Biochemist: This site on an SH3 domain-containing protein from Sphingomonas mixes aromatic and aliphatic side chains with arginines and hydroxyl groups. How does a small helical binder cover the greasy parts while accommodating their polar neighbours?

The target sequence is: MRIITPIALAAATLLPGSVGAQGAASRETVRCSFNDGPERACVFTDQASRNGAHRMTFTGPGIRVTFVGRANSGWWSGQLNGKPAMGFERNRGNTVFSTTDLGTRFAWWYARNAHGSY

The starting minibinder is: MSEEELRRKLREVVAVIDALLEKGEITPEQGLEGVELFRRDRKEFREVISKAKSAEEVVEYLLRFLEEEKQ

Predicted complex (target, then binder):
């Protein structure tokens, strides 16, 4: 069945040569907590552009969070679900996003950094 | 003070924190600790915000409070 063989060009999956750079997003499972709620597994995607802008999404049970903004050295400035927000990286890759009106707090961390708390 | 006015003043405080981070005068951890104090001790810092003449005064108080807490 030769017709299927061209689909081995699923090598086109190599589109993200340098994964997540321009137009390709990295994807990974992380831990997350919304407004100090129960810790959940979240699917994390991060699409970074050359100007330092990021679009980060977190999806899990009862969680749908998007951060859009700039990454700096250890802190972030942008919008969380469309509201002005900042982010702060703690030791070991734990990060807290907080809206500037203090209405939303979203914490997330890589699974290998288990159970960061603040 | 009203909740709307408090939120406006908090935005000004966060803007000062952002500027200090940009200048490298505080660390990201200090910035987070400052913001988290408002969540933890909202009643106490509501009084500080209402009495302060500017957002800079609030941030100076926060940073001093955090430094003393670590001692």
């Amino acid at each position: 069945m030769r017709i299927i063989t061209p689909i081995a060009l699923a090598a086109a999956t190599l589109l993200p040569g340098s994964v997540g750079a321009q137009g390709a997003a990295s994807r990974e499972t992380v831990r997350c907590s919304f407004n100090d709620g129960p810790e959940r597994a979240c699917v994390f995607t991060d699409q970074a552009s050359r100007n330092g802008a990021h679009r980060m999404t977190f999806t899990g049970p009862g969680i749908r969070v998007t951060f859009v903004g700039r990454a700096n050295s250890g802190w972030w400035s942008g919008q969380l679900n469309g509201k002005p927000a900042m982010g702060f990286e703690r030791n070991r890759g734990n990060t807290v996003f907080s809206t500037t009106d203090l209405g939303t707090r979203f914490a997330w961390w890589y699974a290998r950094n288990a159970h960061g708390s603040y | 003070m009203s909740e709307e006015e408090l939120r406006r003043k908090l935005r000004e405080v966060v803007a000062v924190i952002d500027a200090l981070l940009e200048k490298g005068e505080i660390t990201p951890e200090q910035g987070l600790e400052g913001v988290e104090l408002f969540r933890r001790d909202r009643k106490e810092f509501r009084e500080v915000i209402s009495k302060a003449k500017s957002a800079e005064e609030v941030v100076e108080y926060l940073l001093r409070f955090l430094e003393e807490e670590k001692q």

Structural biologist: It uses two helices. Helix 1 lies against target W75, M86, T100 and L102, while helix 2 reaches target F88, R90, V96 and R105. All the structures and binding effects here are computed predictions, with no experimental measurements behind them.

Biochemist: We compare each variant with the best design so far, the parent sequence. Binder L32, in helix 2, rests against target F88, R90 and V96. Is L32F likely to make the binder stickier?

Structural biologist: Yes, it is predicted to be stickier, and L32F joins the parent sequence. Phenylalanine meets the same three residues, but its broad ring probably covers them more fully.

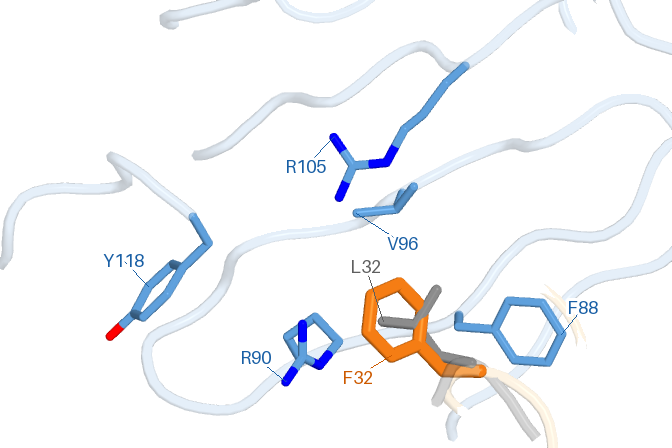
L32F beside target F88, R90 and V96, with the old side chain gray, the new one orange and target residues blue. These views use one predicted model apiece and draw its polar contacts as dashes; the text counts only contacts that most of the models share.

Biochemist: Say we replace that ring with valine, F32V. Gain, loss, or no real change in binding?

Structural biologist: A large predicted loss, with no reliable placement on the target. Valine is hydrophobic, but may be too short to span that patch, and its beta branching suits helices poorly.

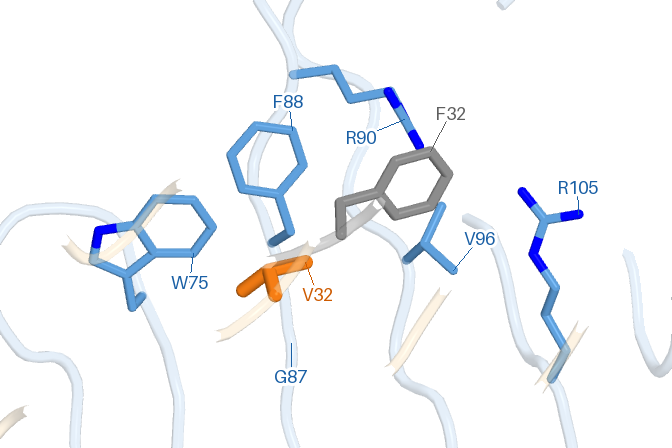
F32V with target F88, R90 and V96.

Biochemist: Binder R39, in helix 2, hydrogen bonds to target S98 and the backbone of L102, and leans on L102 and R105. True or false: R39V strengthens binding.

Structural biologist: False; predicted binding gets much weaker, and no convincing complex emerges. Valine removes a positive charge near target R105, but losing arginine's reach and hydrogen bonds probably outweighs any relief of repulsion.

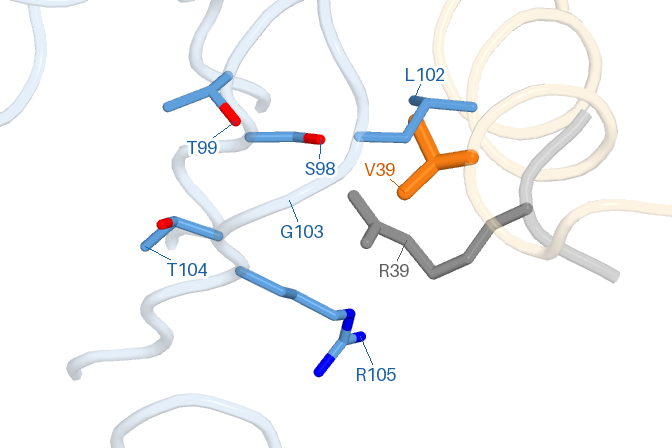
R39V overlaid on the parent's pose, near target S98, L102 and R105.

Biochemist: Binder F65, in helix 4, has no consistent contact with the target. Would you classify F65R as affinity-enhancing, affinity-reducing, or neutral?

Structural biologist: Affinity-enhancing in the predictions, so it is carried forward. R65 makes no consistent contact either, and binder E22 loses its packing against target W75. The contacts do not explain this gain.

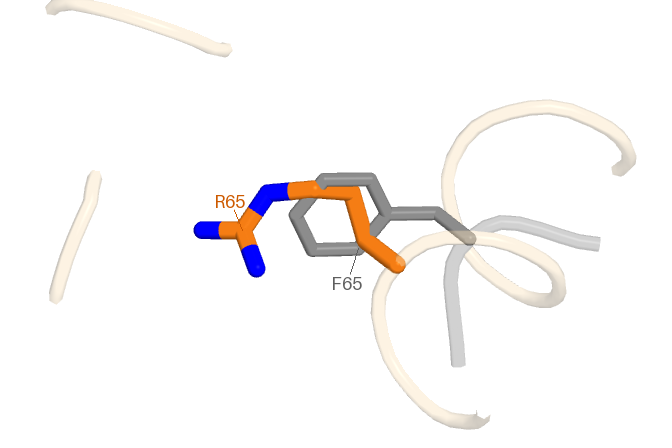
F65R, with no target residue close enough to be drawn.

Biochemist: Back to binder F32, over target F88, R90 and V96. What does F32R do to binding?

Structural biologist: It is expected to weaken binding greatly, and the binder's position becomes uncertain. Arginine would bring a positive charge onto a greasy patch beside target R90, which is itself positive.

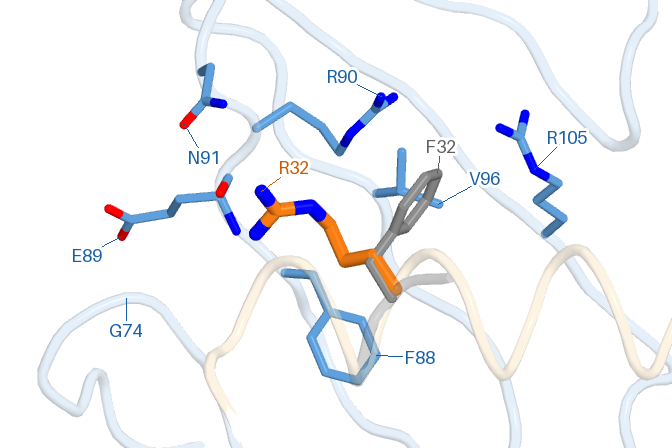
F32R overlaid on the parent's pose, near target F88, R90 and V96.

Biochemist: In deciding what to keep, should we expect F32S, which swaps the same ring for a small polar group, to bind worse than the parent sequence?

Structural biologist: Yes, it is predicted to bind worse, so F32 stays. Serine touches target F88 and hydrogen bonds to R90, but binder V35 loses target F88, and binder R39 loses its bond to target S98. The new hydrogen bond may explain why the penalty is milder than with valine, though it seems a poor substitute for the ring's packing.

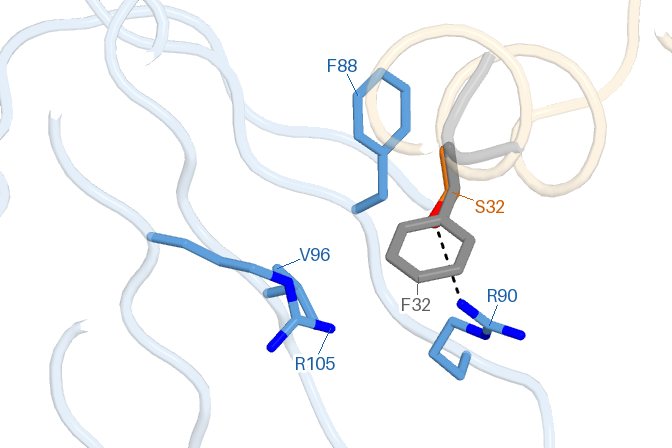
F32S with target F88, R90 and V96.

Biochemist: In helix 1, binder V14 sits against target M86 and T100. Is V14F likely to make the binder stickier?

Structural biologist: Yes, much stickier by prediction, and it enters the parent sequence. F14 keeps both partners and also reaches target L102, which binder L10 gives up. Binder R11 now meets target P84, and binder I17 and L21 both meet target F88. The ring probably fills space that valine leaves empty and helps seat the whole helix.

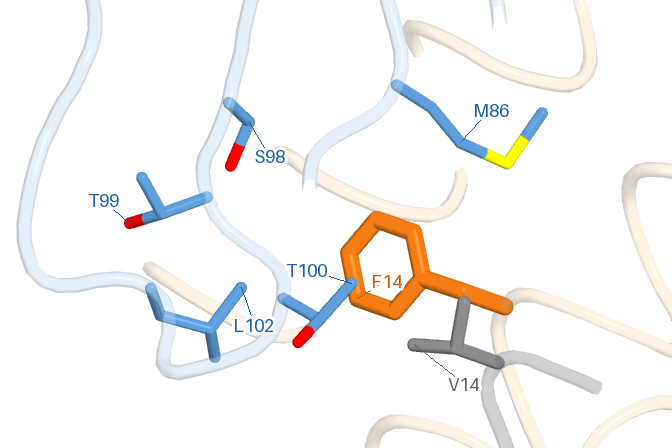
V14F with target M86, T100 and L102.

Biochemist: Say we shorten binder I17, that helix 1 contact with target F88, by making I17V. Gain, loss, or no real change?

Structural biologist: No real change is predicted, so I17 stays. Valine still reaches target F88, suggesting that a slightly smaller hydrophobic group suffices. A hydrogen bond from binder D18 to target S77 disappears without evident cost.

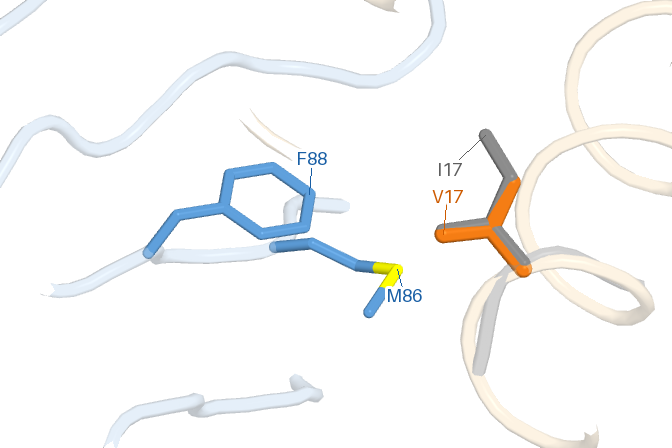
I17V with target M86 and F88.

Biochemist: Binder R11, also in helix 1, lies against target P84. True or false: R11F strengthens binding.

Structural biologist: False; computed binding is essentially unchanged, and R11 remains. The ring touches target P84 and T100, and binder L10 regains target L102. Additional contacts do not necessarily make a better design.

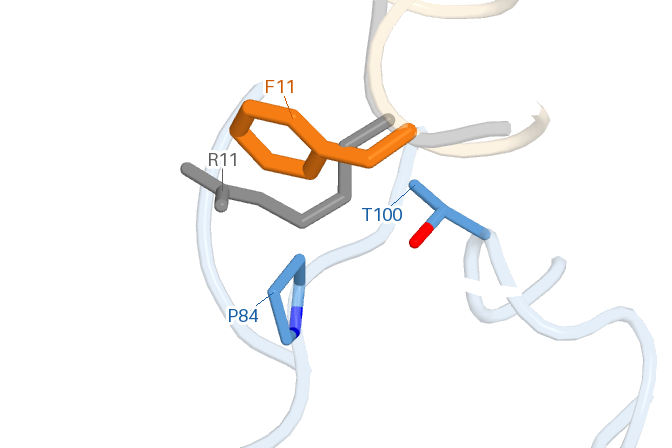
R11F with target P84 and T100.

Biochemist: Binder L21, further along helix 1, contacts the rings of target W75 and F88. How would you classify the effect of L21W on affinity?

Structural biologist: Strongly affinity-reducing in the predictions, with no dependable bound arrangement. Leucine probably fits a confined space by those rings that cannot accommodate a bulky, rigid indole.

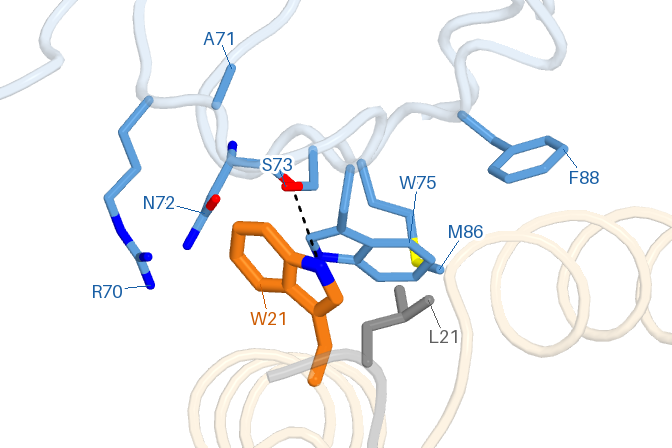
L21W with target W75, M86 and F88.

Biochemist: Return to binder I17 and its contact with target F88. What does I17D do to binding?

Structural biologist: It weakens predicted binding. Aspartate makes no lasting target contact, and binder D18 again loses its bond to target S77. Since I17V loses that bond harmlessly, the likelier cause is replacing hydrophobic packing with a charge.

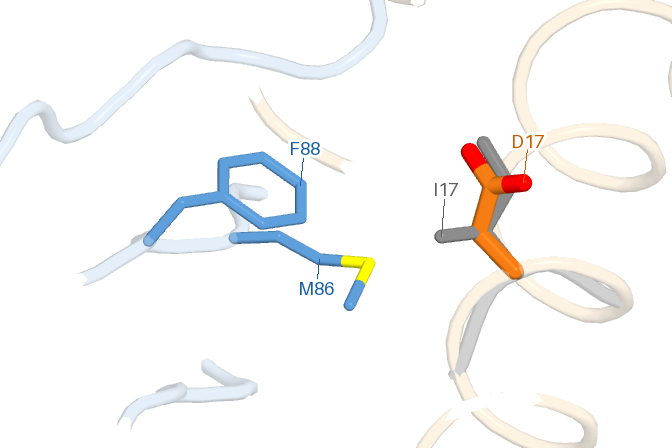
I17D with target M86 and F88.

Biochemist: Binder E29, in helix 2, touches target R90 and N91, forming a salt bridge with the first and a hydrogen bond to the backbone of the second. Should E29L bind worse than the parent sequence?

Structural biologist: No, it is expected to bind about the same, and E29 stays. Leucine retains only the packing against target R90, while binder E36 stops packing against target R105. The lost polar bonds may be worth little because water competes for them.

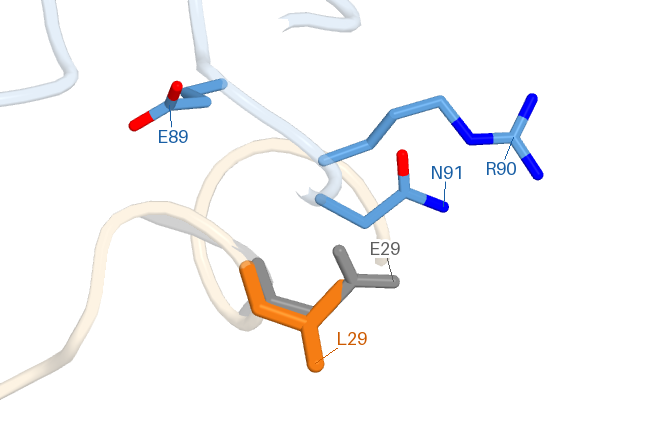
E29L with target E89, R90 and N91.

Biochemist: Binder R42, in helix 3, only grazes target L102. Is R42K likely to make the binder stickier?

Structural biologist: No, predicted binding is unchanged, so the mutation is left out. Lysine has no persistent target contact, and there was probably little to lose.

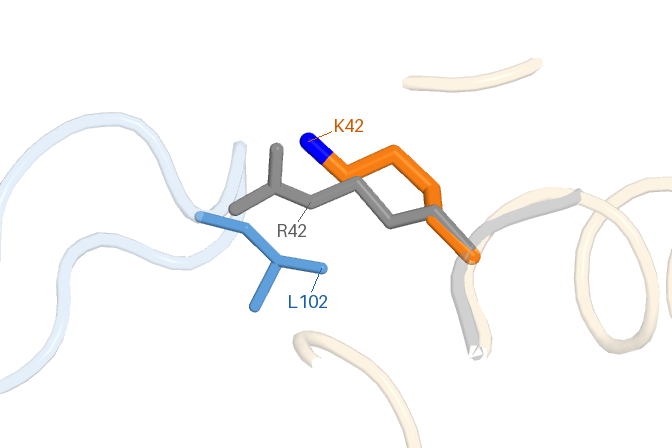
R42K with target L102.

Biochemist: Binder R7, early in helix 1, rests against target D101. Say we introduce R7K. Gain, loss, or no real change?

Structural biologist: No real change in modelled binding, and the parent sequence stands. Lysine preserves both the positive charge and the contact with target D101.

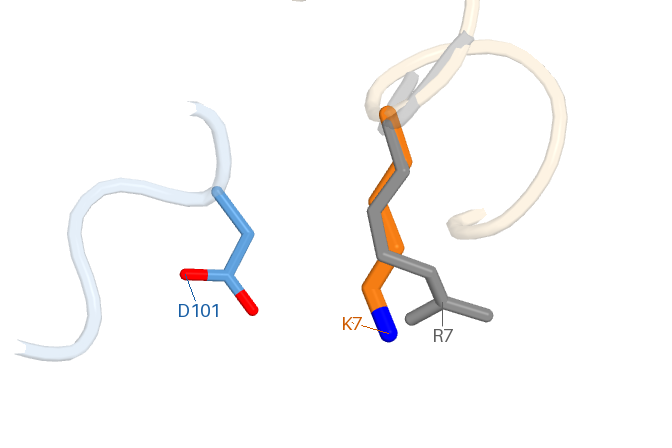
R7K with target D101.

Biochemist: At the other end of helix 1, binder E22 now forms a salt bridge with target R70 and touches W75. True or false: E22W strengthens binding.

Structural biologist: False; predicted binding holds steady, and E22 is retained. Tryptophan lies against target N72 and W75, while the salt bridge and the bond from binder D18 to target S77 are lost. New packing may roughly offset the polar losses.

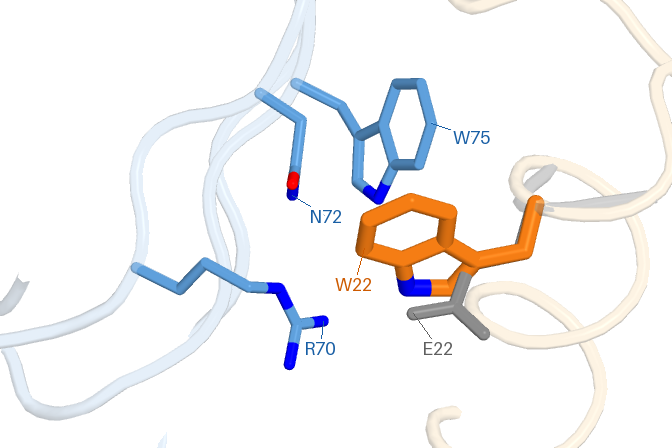
E22W with target R70, N72 and W75.

Biochemist: Take binder R7 again, beside target D101. Is R7H affinity-enhancing, affinity-reducing, or neutral?

Structural biologist: Neutral by prediction, so R7 stays. Histidine also touches target D101. Since it is usually uncharged, this position seems not to depend on a positive charge.

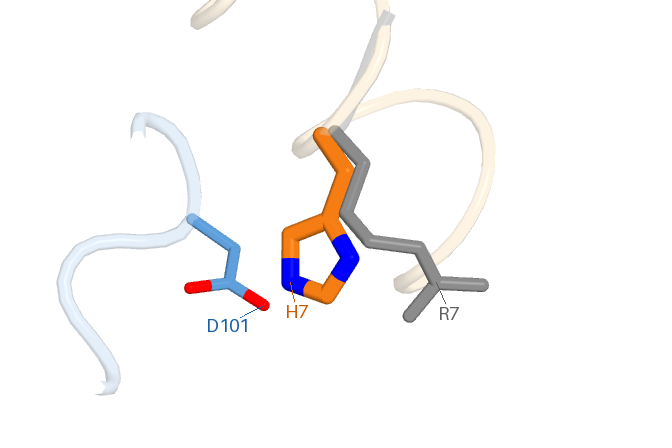
R7H with target D101.

Biochemist: Binder F14 covers target M86, T100 and L102. What does F14Q do to binding?

Structural biologist: It sharply weakens predicted binding. Glutamine touches target P84, M86 and T100 and hydrogen bonds to the backbone of A85, but misses L102. Binder L10 picks up target T100 and D101, and binder I17 picks up target M86, which binder D18 loses. Binder I17 and L21 both lose target F88. Helix 1 apparently settles differently, and the new contacts seem unable to replace the ring's hydrophobic packing.

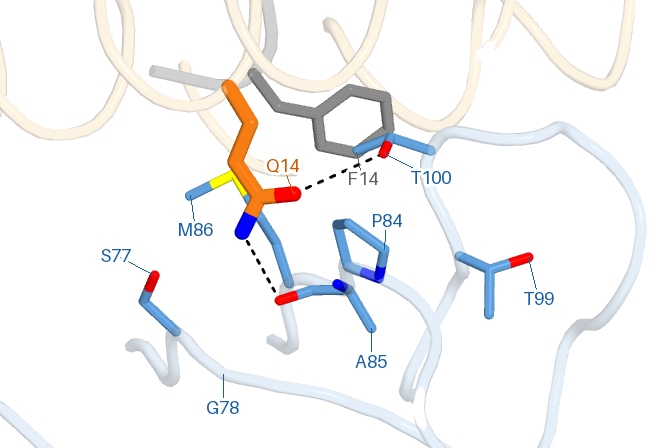
F14Q with target P84, A85, M86 and T100.

Biochemist: Which design comes out best overall?

Structural biologist: The one carrying L32F, F65R and V14F. It is predicted to bind far better than the start, and its interface is modelled with confidence.

Its sequence is: MSEEELRRKLREVFAVIDALLEKGEITPEQGFEGVELFRRDRKEFREVISKAKSAEEVVEYLLRRLEEEKQ

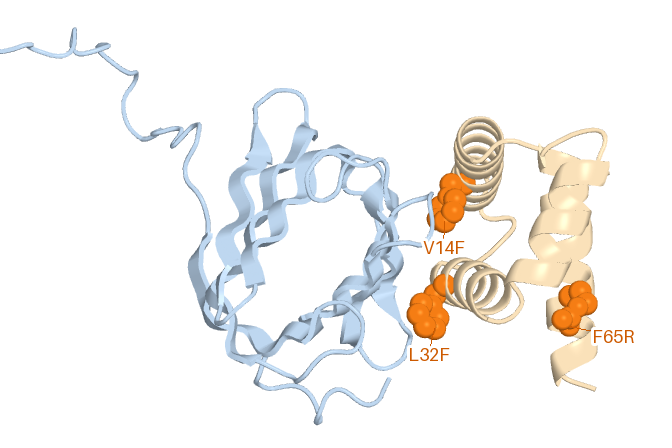
The final complex, with the target pale blue, the binder pale orange and the side chains changed by V14F, L32F and F65R as orange spheres.

Biochemist: So what does this target want from a binder?

Structural biologist: The predictions favor a phenylalanine on each of the two contacting helices: binder F14 over target M86, T100 and L102, and binder F32 over target F88, R90 and V96. Between them, they favor moderate hydrophobic side chains, with binder I17 or V17 against target F88 and binder L21 against target W75 and F88. They also favor binder R39, which reaches target S98 and the backbone of L102 with hydrogen bonds, and R65, for reasons the interface does not reveal.

Binder D18 makes polar bonds to target R70, W75 and S77, and binder E36 pairs with target R105, though no variant tests either directly. Binder positions 7, 11, 22, 29 and 42 tolerate the mutations tried without predicted gain. The changes to avoid are those expected to disturb the central fit: a small or charged residue at binder position 32, glutamine at 14, aspartate at 17, tryptophan's bulk at 21, or a short nonpolar side chain at 39.